# Side-chain substitutions in a minibinder against a bacterial TIGR00725 family protein

Target sequence: MKPETSSQRRRVIGVMGGARVSVEVENLAEELGRAIAGSGWVLLSGGRPAGVMQAASRGAAAAGGLVVGILPGRDPDDCAAGVTIAVATGLGDGRNLVNVLSADVVVALPGGAGTMSEVALAVKNRRPLVLLGNDPGPLVAAAEQAGRVRRAATVEQALEHIHELLGQ

Starting binder sequence: SKLYEKLSSELEKRFEENPDKIDDDFLDKVIELYEYADEYVDEHPDASDEEELAVADEFLAKLNA

Co-folded model of the target and the binder:
Amino acid sequence: MKPETSSQRRRVIGVMGGARVSVEVENLAEELGRAIAGSGWVLLSGGRPAGVMQAASRGAAAAGGLVVGILPGRDPDDCAAGVTIAVATGLGDGRNLVNVLSADVVVALPGGAGTMSEVALAVKNRRPLVLLGNDPGPLVAAAEQAGRVRRAATVEQALEHIHELLGQ
Amino acid sequence: SKLYEKLSSELEKRFEENPDKIDDDFLDKVIELYEYADEYVDEHPDASDEEELAVADEFLAKLNA
């Protein structure tokens, strides 16, 4: 008999995006965070009190959601407001792999180099990816052809893609 | 940031020139390159455009090695 694995664990939506972004992107991230929590999913992020990470955490917490922050440093108290479970890794950017592998679906908002490294990690590790207002160009072309990468202009569209990618 | 813009532009050119070479080895280099860039921006929030462009050339040289 094979060991049973648990399929009852909460579904995890990883939210990636820039530490320094426009107010419009922050508003989008906050709306996304509220919607993730409202859908009963866990919000996962890099956990820092900056940009998309902070806005998404704030939105999910305001909706009563469970918020996990996977931090680059060693002190769990360095997390964004609204983080429920702070995981200190001490891995710096090496923690990005933990974020990507732990997400059932990754949602990437606009950002910089850190966000793009996470997009590349998702592609390499065949994780479902929703691009919300982000266009990484040809990096995602093969994964998009395969149906693992979806594009959204709104939070509503992003949620539709998440449901489909989760088989819900 | 000018560092991110320069790296992304150069990577896009390479994707277009060699679309069949987007494999795991190339993705590893892209990940490493963007992680170097991310660390630089975090450590140098006040870097000038000129400083960022010079660092971009340095990081791109690592990709070519």

The site on the target, a bacterial TIGR00725 family protein, is made of helices and adjoining loops. Helix 1 of the 65-residue binder lies against target Gly112, Ala113, Met116, Pro138 and Leu139. Helix 2 runs from target Lys124, past Ala120, Leu121 and Ser117, to Gly114 and Asp93.

All structures are predicted, and every outcome reflects a computed assessment of the interface rather than a measurement. Substitutions are made in the binder, and each mutant is compared with the parent, the best design up to that point.

## 1. Mutant Y34D

Y34D scores far below the starting design. Binder Tyr34, on helix 2, rests against target Ala113, Met116 and Ser117, whereas the mutant cannot be placed reliably on the target. Aspartate probably fails because it removes a broad aromatic surface and brings charge to a largely nonpolar patch.

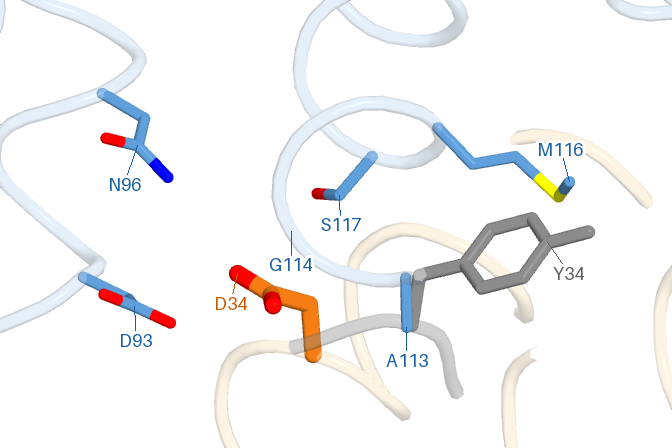
Y34D near target Ala113, Met116 and Ser117, with the old side chain in gray, the new one in orange and target residues in blue. These views use one predicted model apiece and draw its polar contacts as dashes; the text counts only contacts that most of the models share.

## 2. Mutant I31D

I31D is predicted to be very harmful. Binder Ile31, on helix 2, packs against target Ala120 and Leu121, and with aspartate no dependable complex emerges. A carboxylate here would have to shed water beside two hydrocarbon side chains, a likely reason for the loss.

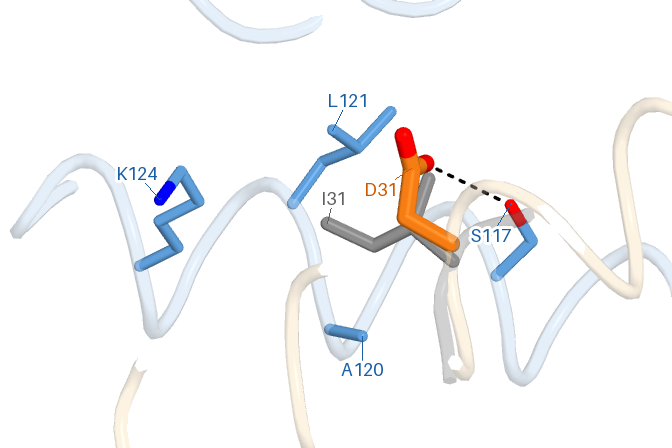
I31D with target Ser117, Ala120, Leu121 and Lys124.

## 3. Mutant Y34K, D38F

Together, Y34K and D38F score far below the parent. Binder Asp38, one turn beyond Tyr34, touches target Ala113 and Gly114 and lies near the like-charged Asp93. Phenylalanine would remove that repulsion, but the mutant's binding mode is uncertain. Losing the Tyr34 ring may be explanation enough, so D38F cannot be judged separately.

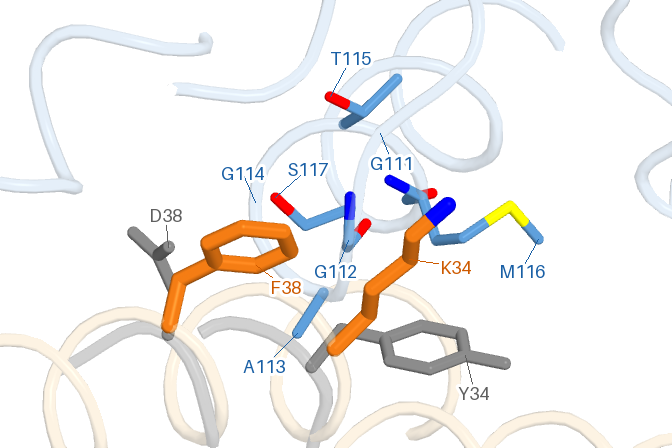
Y34K and D38F laid onto the parent's pose, beside target residues Gly111 to Ser117.

## 4. Mutant E12N

E12N scores above the parent. On binder helix 1, asparagine keeps the contact that Glu12 makes with target Pro138, and binder Glu16 now reaches that proline too. The shorter side chain may let the helix settle more closely against the target loop. This mutant becomes the parent.

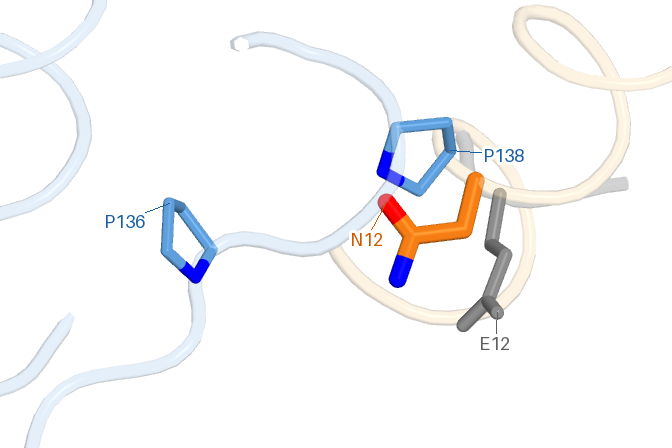
E12N beside target Pro136 and Pro138.

## 5. Mutant A37T

A37T is predicted to be harmless, without being helpful. Binder Ala37, on helix 2, only grazes target Ala113, while the larger threonine packs against it. The added contact may be offset by threonine's weaker preference for helices. Ala37 stays.

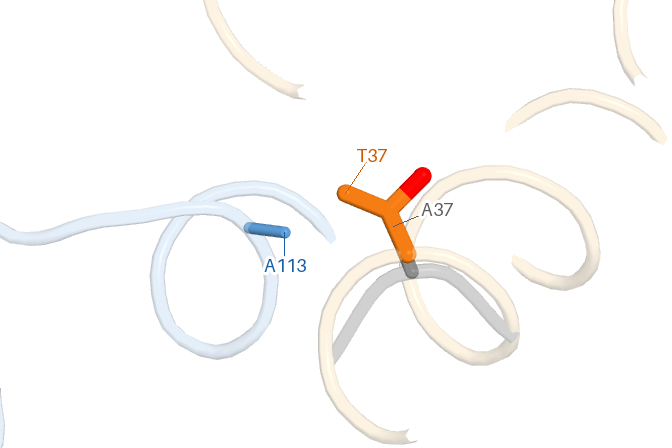
A37T next to target Ala113.

## 6. Mutant N12D

With N12D, the design scores about level with the parent. Aspartate is close to asparagine in size and maintains the contact with target Pro138. Since it shares glutamate's charge, the earlier gain at binder position 12 probably reflects shorter length more than neutrality. Asn12 is retained.

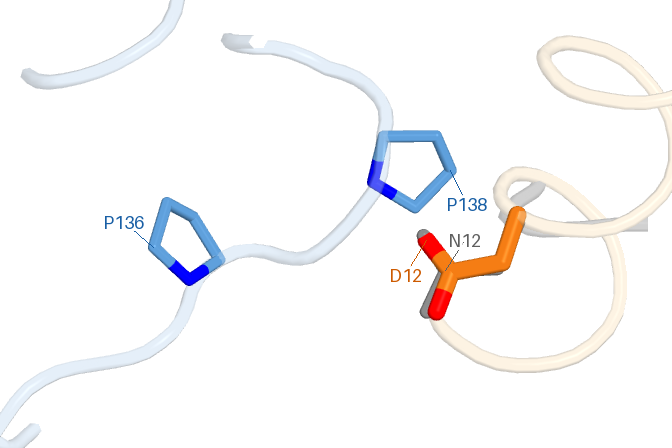
N12D beside target Pro136 and Pro138.

## 7. Mutant E35L

The E35L mutant scores below the parent. Binder Glu35, on helix 2, lies against target Asp93; leucine keeps that contact and adds one with Ser117. Both partners are polar, so a side chain unable to form hydrogen bonds may suit them poorly, even though it touches more of the target.

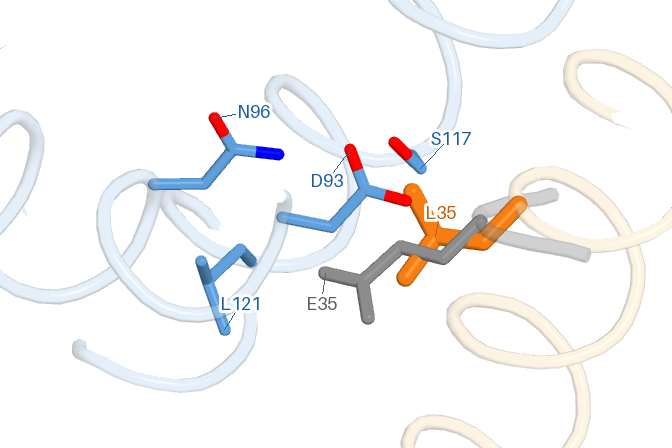
E35L among target Asp93, Asn96, Ser117 and Leu121.

## 8. Mutant F15W, L27I

Combining F15W with L27I is predicted to be harmful. On binder helix 1, tryptophan covers target Pro138 and Leu139 as Phe15 does. On helix 2, the packing of Leu27 against target Lys124 gives way to glancing isoleucine contacts with Ala120, Val123, Lys124 and Leu139. Binder Glu16 also loses Pro138, and Asp24 loses Lys124. Either the bulkier ring or the altered branching could loosen the fit.

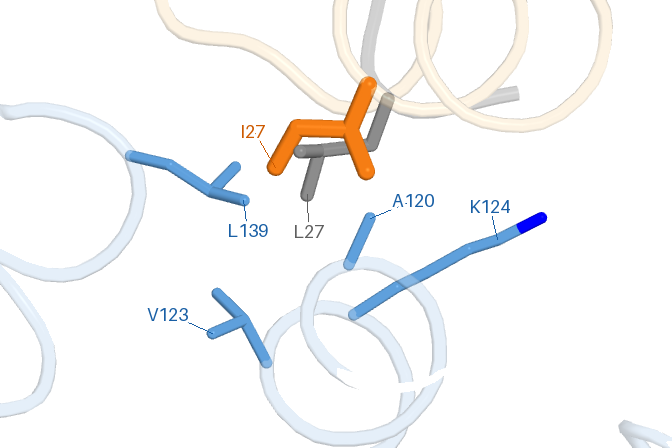
L27I with target Ala120, Val123, Lys124 and Leu139.

## 9. Mutant D20E

D20E makes essentially no predicted difference. Position 20 lies in the loop between binder helices 1 and 2, where neither acid makes lasting contact with the target. The parent is kept.

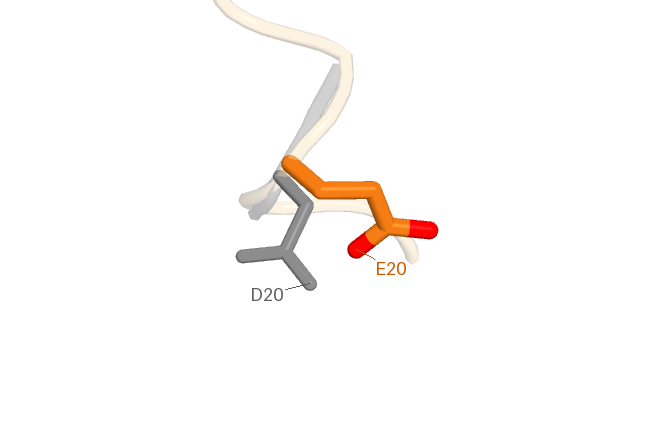
D20E, with no target residue near enough to draw.

## 10. Mutant Y34V, E39K

Y34V with E39K scores far below the parent. Binder Glu39, on helix 2, only brushes target Asp93, and although lysine could attract that acid, the mutant yields no trustworthy placement. Valine is nonpolar but probably too small to replace Tyr34 across target Ala113, Met116 and Ser117. The effect of E39K alone remains unknown.

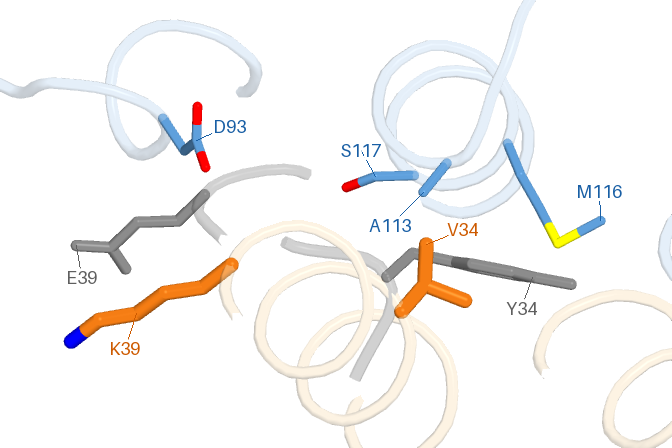
Y34V and E39K with target Asp93, Ala113, Met116 and Ser117.

## 11. Mutant I22V, D28A

The pair I22V and D28A is predicted to be strongly harmful. In the binder loop, valine gives up the faint contact of Ile22 with target Pro138. On helix 2, Asp28 packs against target Lys124 and forms a salt bridge with it, whereas alanine scarcely reaches it. The lost charge pair is the likelier cause, though neither substitution is tested alone.

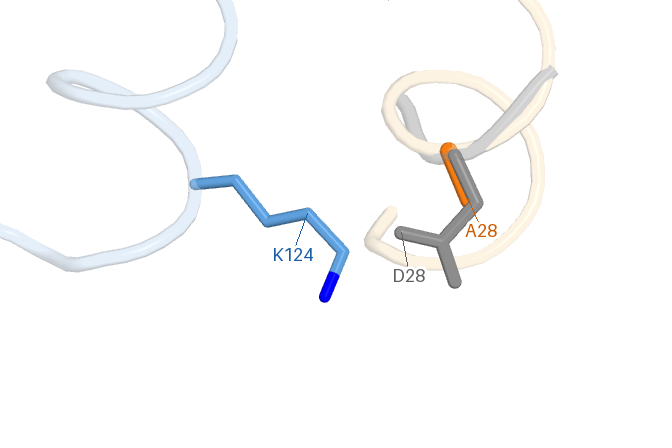
D28A opposite target Lys124.

## 12. Mutant N12E, E39W

Introducing N12E and E39W gives a mutant that scores far below the parent. Binder Glu12 still meets target Pro138, and Trp39, like Glu39, only skims target Asp93. However, binder Glu16 loses Pro138, and both Asp24 and Asp28 lose their packing on target Lys124. Undoing E12N probably contributes, but the local contacts do not explain the more distant losses.

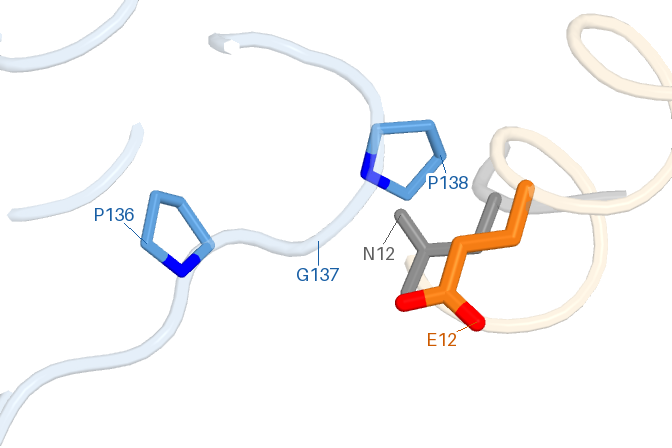
N12E beside target Pro136, Gly137 and Pro138.

## 13. Mutant Y4F, S8F

Y4F and S8F together are predicted to be helpful. On binder helix 1, Phe4 preserves the contacts of Tyr4 with target Gly112, Ala113 and Met116. Ser8 has no consistent partner, but Phe8 packs against target Met116 and Pro136. This added nonpolar coverage plausibly explains the gain, although removing the tyrosine hydroxyl may also matter. Both substitutions join Asn12 in the new parent.

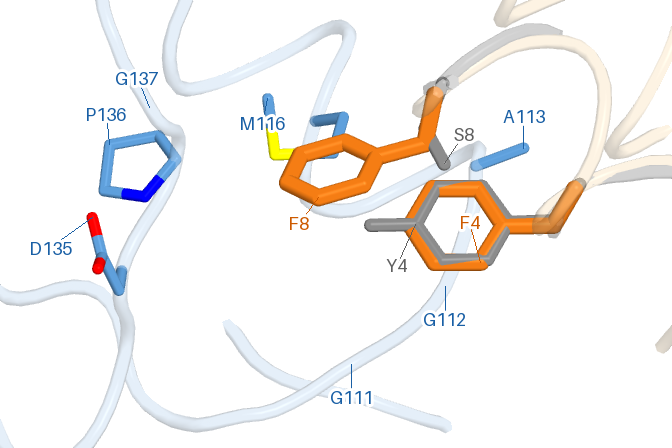
Y4F and S8F near target Gly112, Ala113, Met116 and Pro136.

## 14. Mutant N64D

N64D scores much the same as the parent. Position 64, on binder helix 3, is away from the interface with either side chain, so the added charge has no target partner. It is not carried forward.

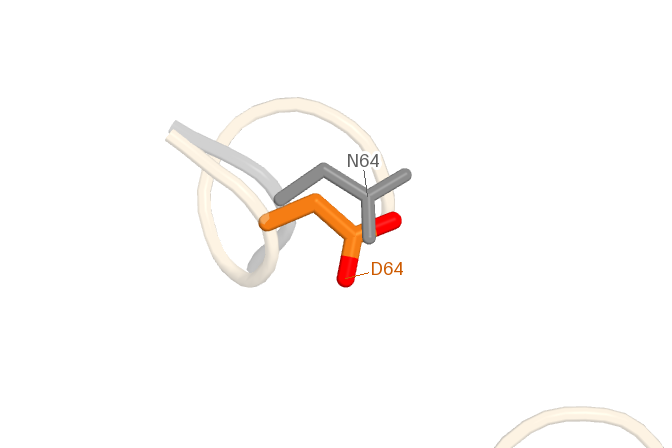
N64D, with no target residue close enough to show.

## 15. Mutant E35D

The prediction for E35D is neutral. Binder Asp35 keeps the contact with target Asp93 and gains a hydrogen bond to Ser117, but it also places its negative charge close to that of Asp93. These effects may cancel. Taken with E35L, the result suggests that polarity matters more here than exact length. Glu35 remains.

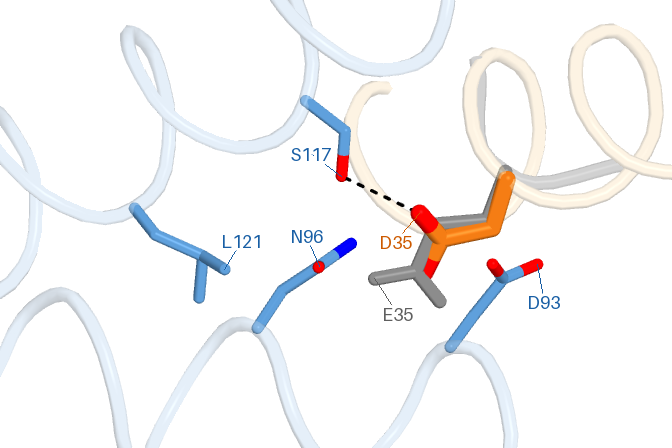
E35D among target Asp93, Asn96, Ser117 and Leu121.

## 16. Mutant Y34R, D38W

Y34R paired with D38W scores far below the parent, and no reliable binding mode is found. Arginine is large, but its charged, flexible side chain probably cannot reproduce the packing of Tyr34 on target Ala113, Met116 and Ser117. Tryptophan may also crowd target Ala113 and Gly114, where binder Asp38 fits. The two effects cannot be separated.

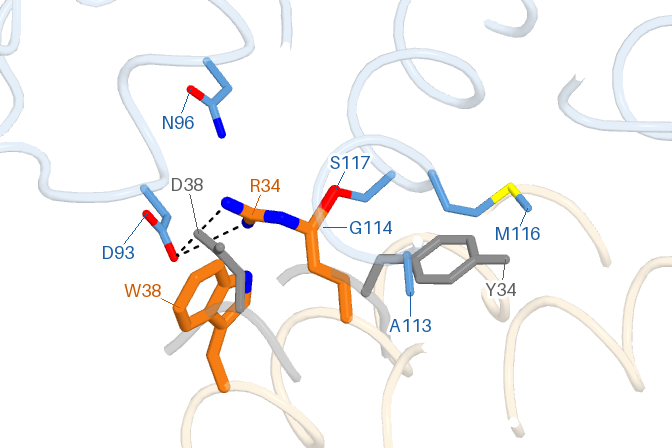
Y34R and D38W with target Asp93, Ala113, Gly114, Met116 and Ser117.

## 17. Mutant L27K, D28K

Together, L27K and D28K are predicted to be severely harmful. In the parent, binder Leu27 packs against target Lys124 while Asp28 pairs with its charge. The mutant has no well-defined position on the target, plausibly because two positive side chains now face a lysine and replace attraction with repulsion.

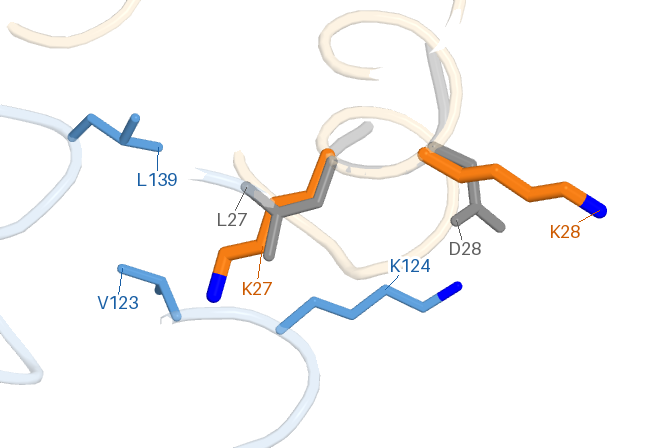
L27K and D28K superimposed on the parent's pose, near target Val123, Lys124 and Leu139.

## Final design and target preferences

The best design is mutant 13, which carries Y4F, S8F and E12N. It scores far above the starting design, and its interface is predicted with confidence.

Final binder sequence: SKLFEKLFSELNKRFEENPDKIDDDFLDKVIELYEYADEYVDEHPDASDEEELAVADEFLAKLNA

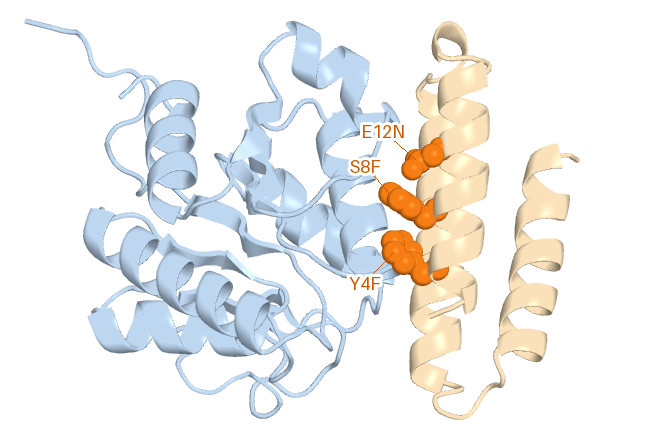
The final complex, with the target in pale blue, the binder in pale orange and side chains that differ from the start as orange spheres.

The predictions favor a nonpolar center on binder helix 2, with Tyr34 over target Ala113, Met116 and Ser117, and Ile31 against Ala120 and Leu121. Aspartate at either position is very harmful in the models, as is every tested mutant that lacks Tyr34.

On binder helix 1, they favor phenylalanines at positions 4 and 8, covering target Met116 and the nearby loops. Beside target Pro138, position 12 does best with a short polar residue, asparagine or aspartate, while Phe15 covers Pro138 and Leu139.

Around target Lys124, the favored arrangement is binder Leu27 for packing and Asp28 for a salt bridge, although the evidence for both comes from double mutants. Near target Asp93 and Ser117, binder position 35 does better with glutamate or aspartate than with leucine. Conservative changes at positions 20, 37 and 64 offer no predicted gain. The models argue against charge in the nonpolar center, loss of the ring at position 34, and positive side chains facing target Lys124.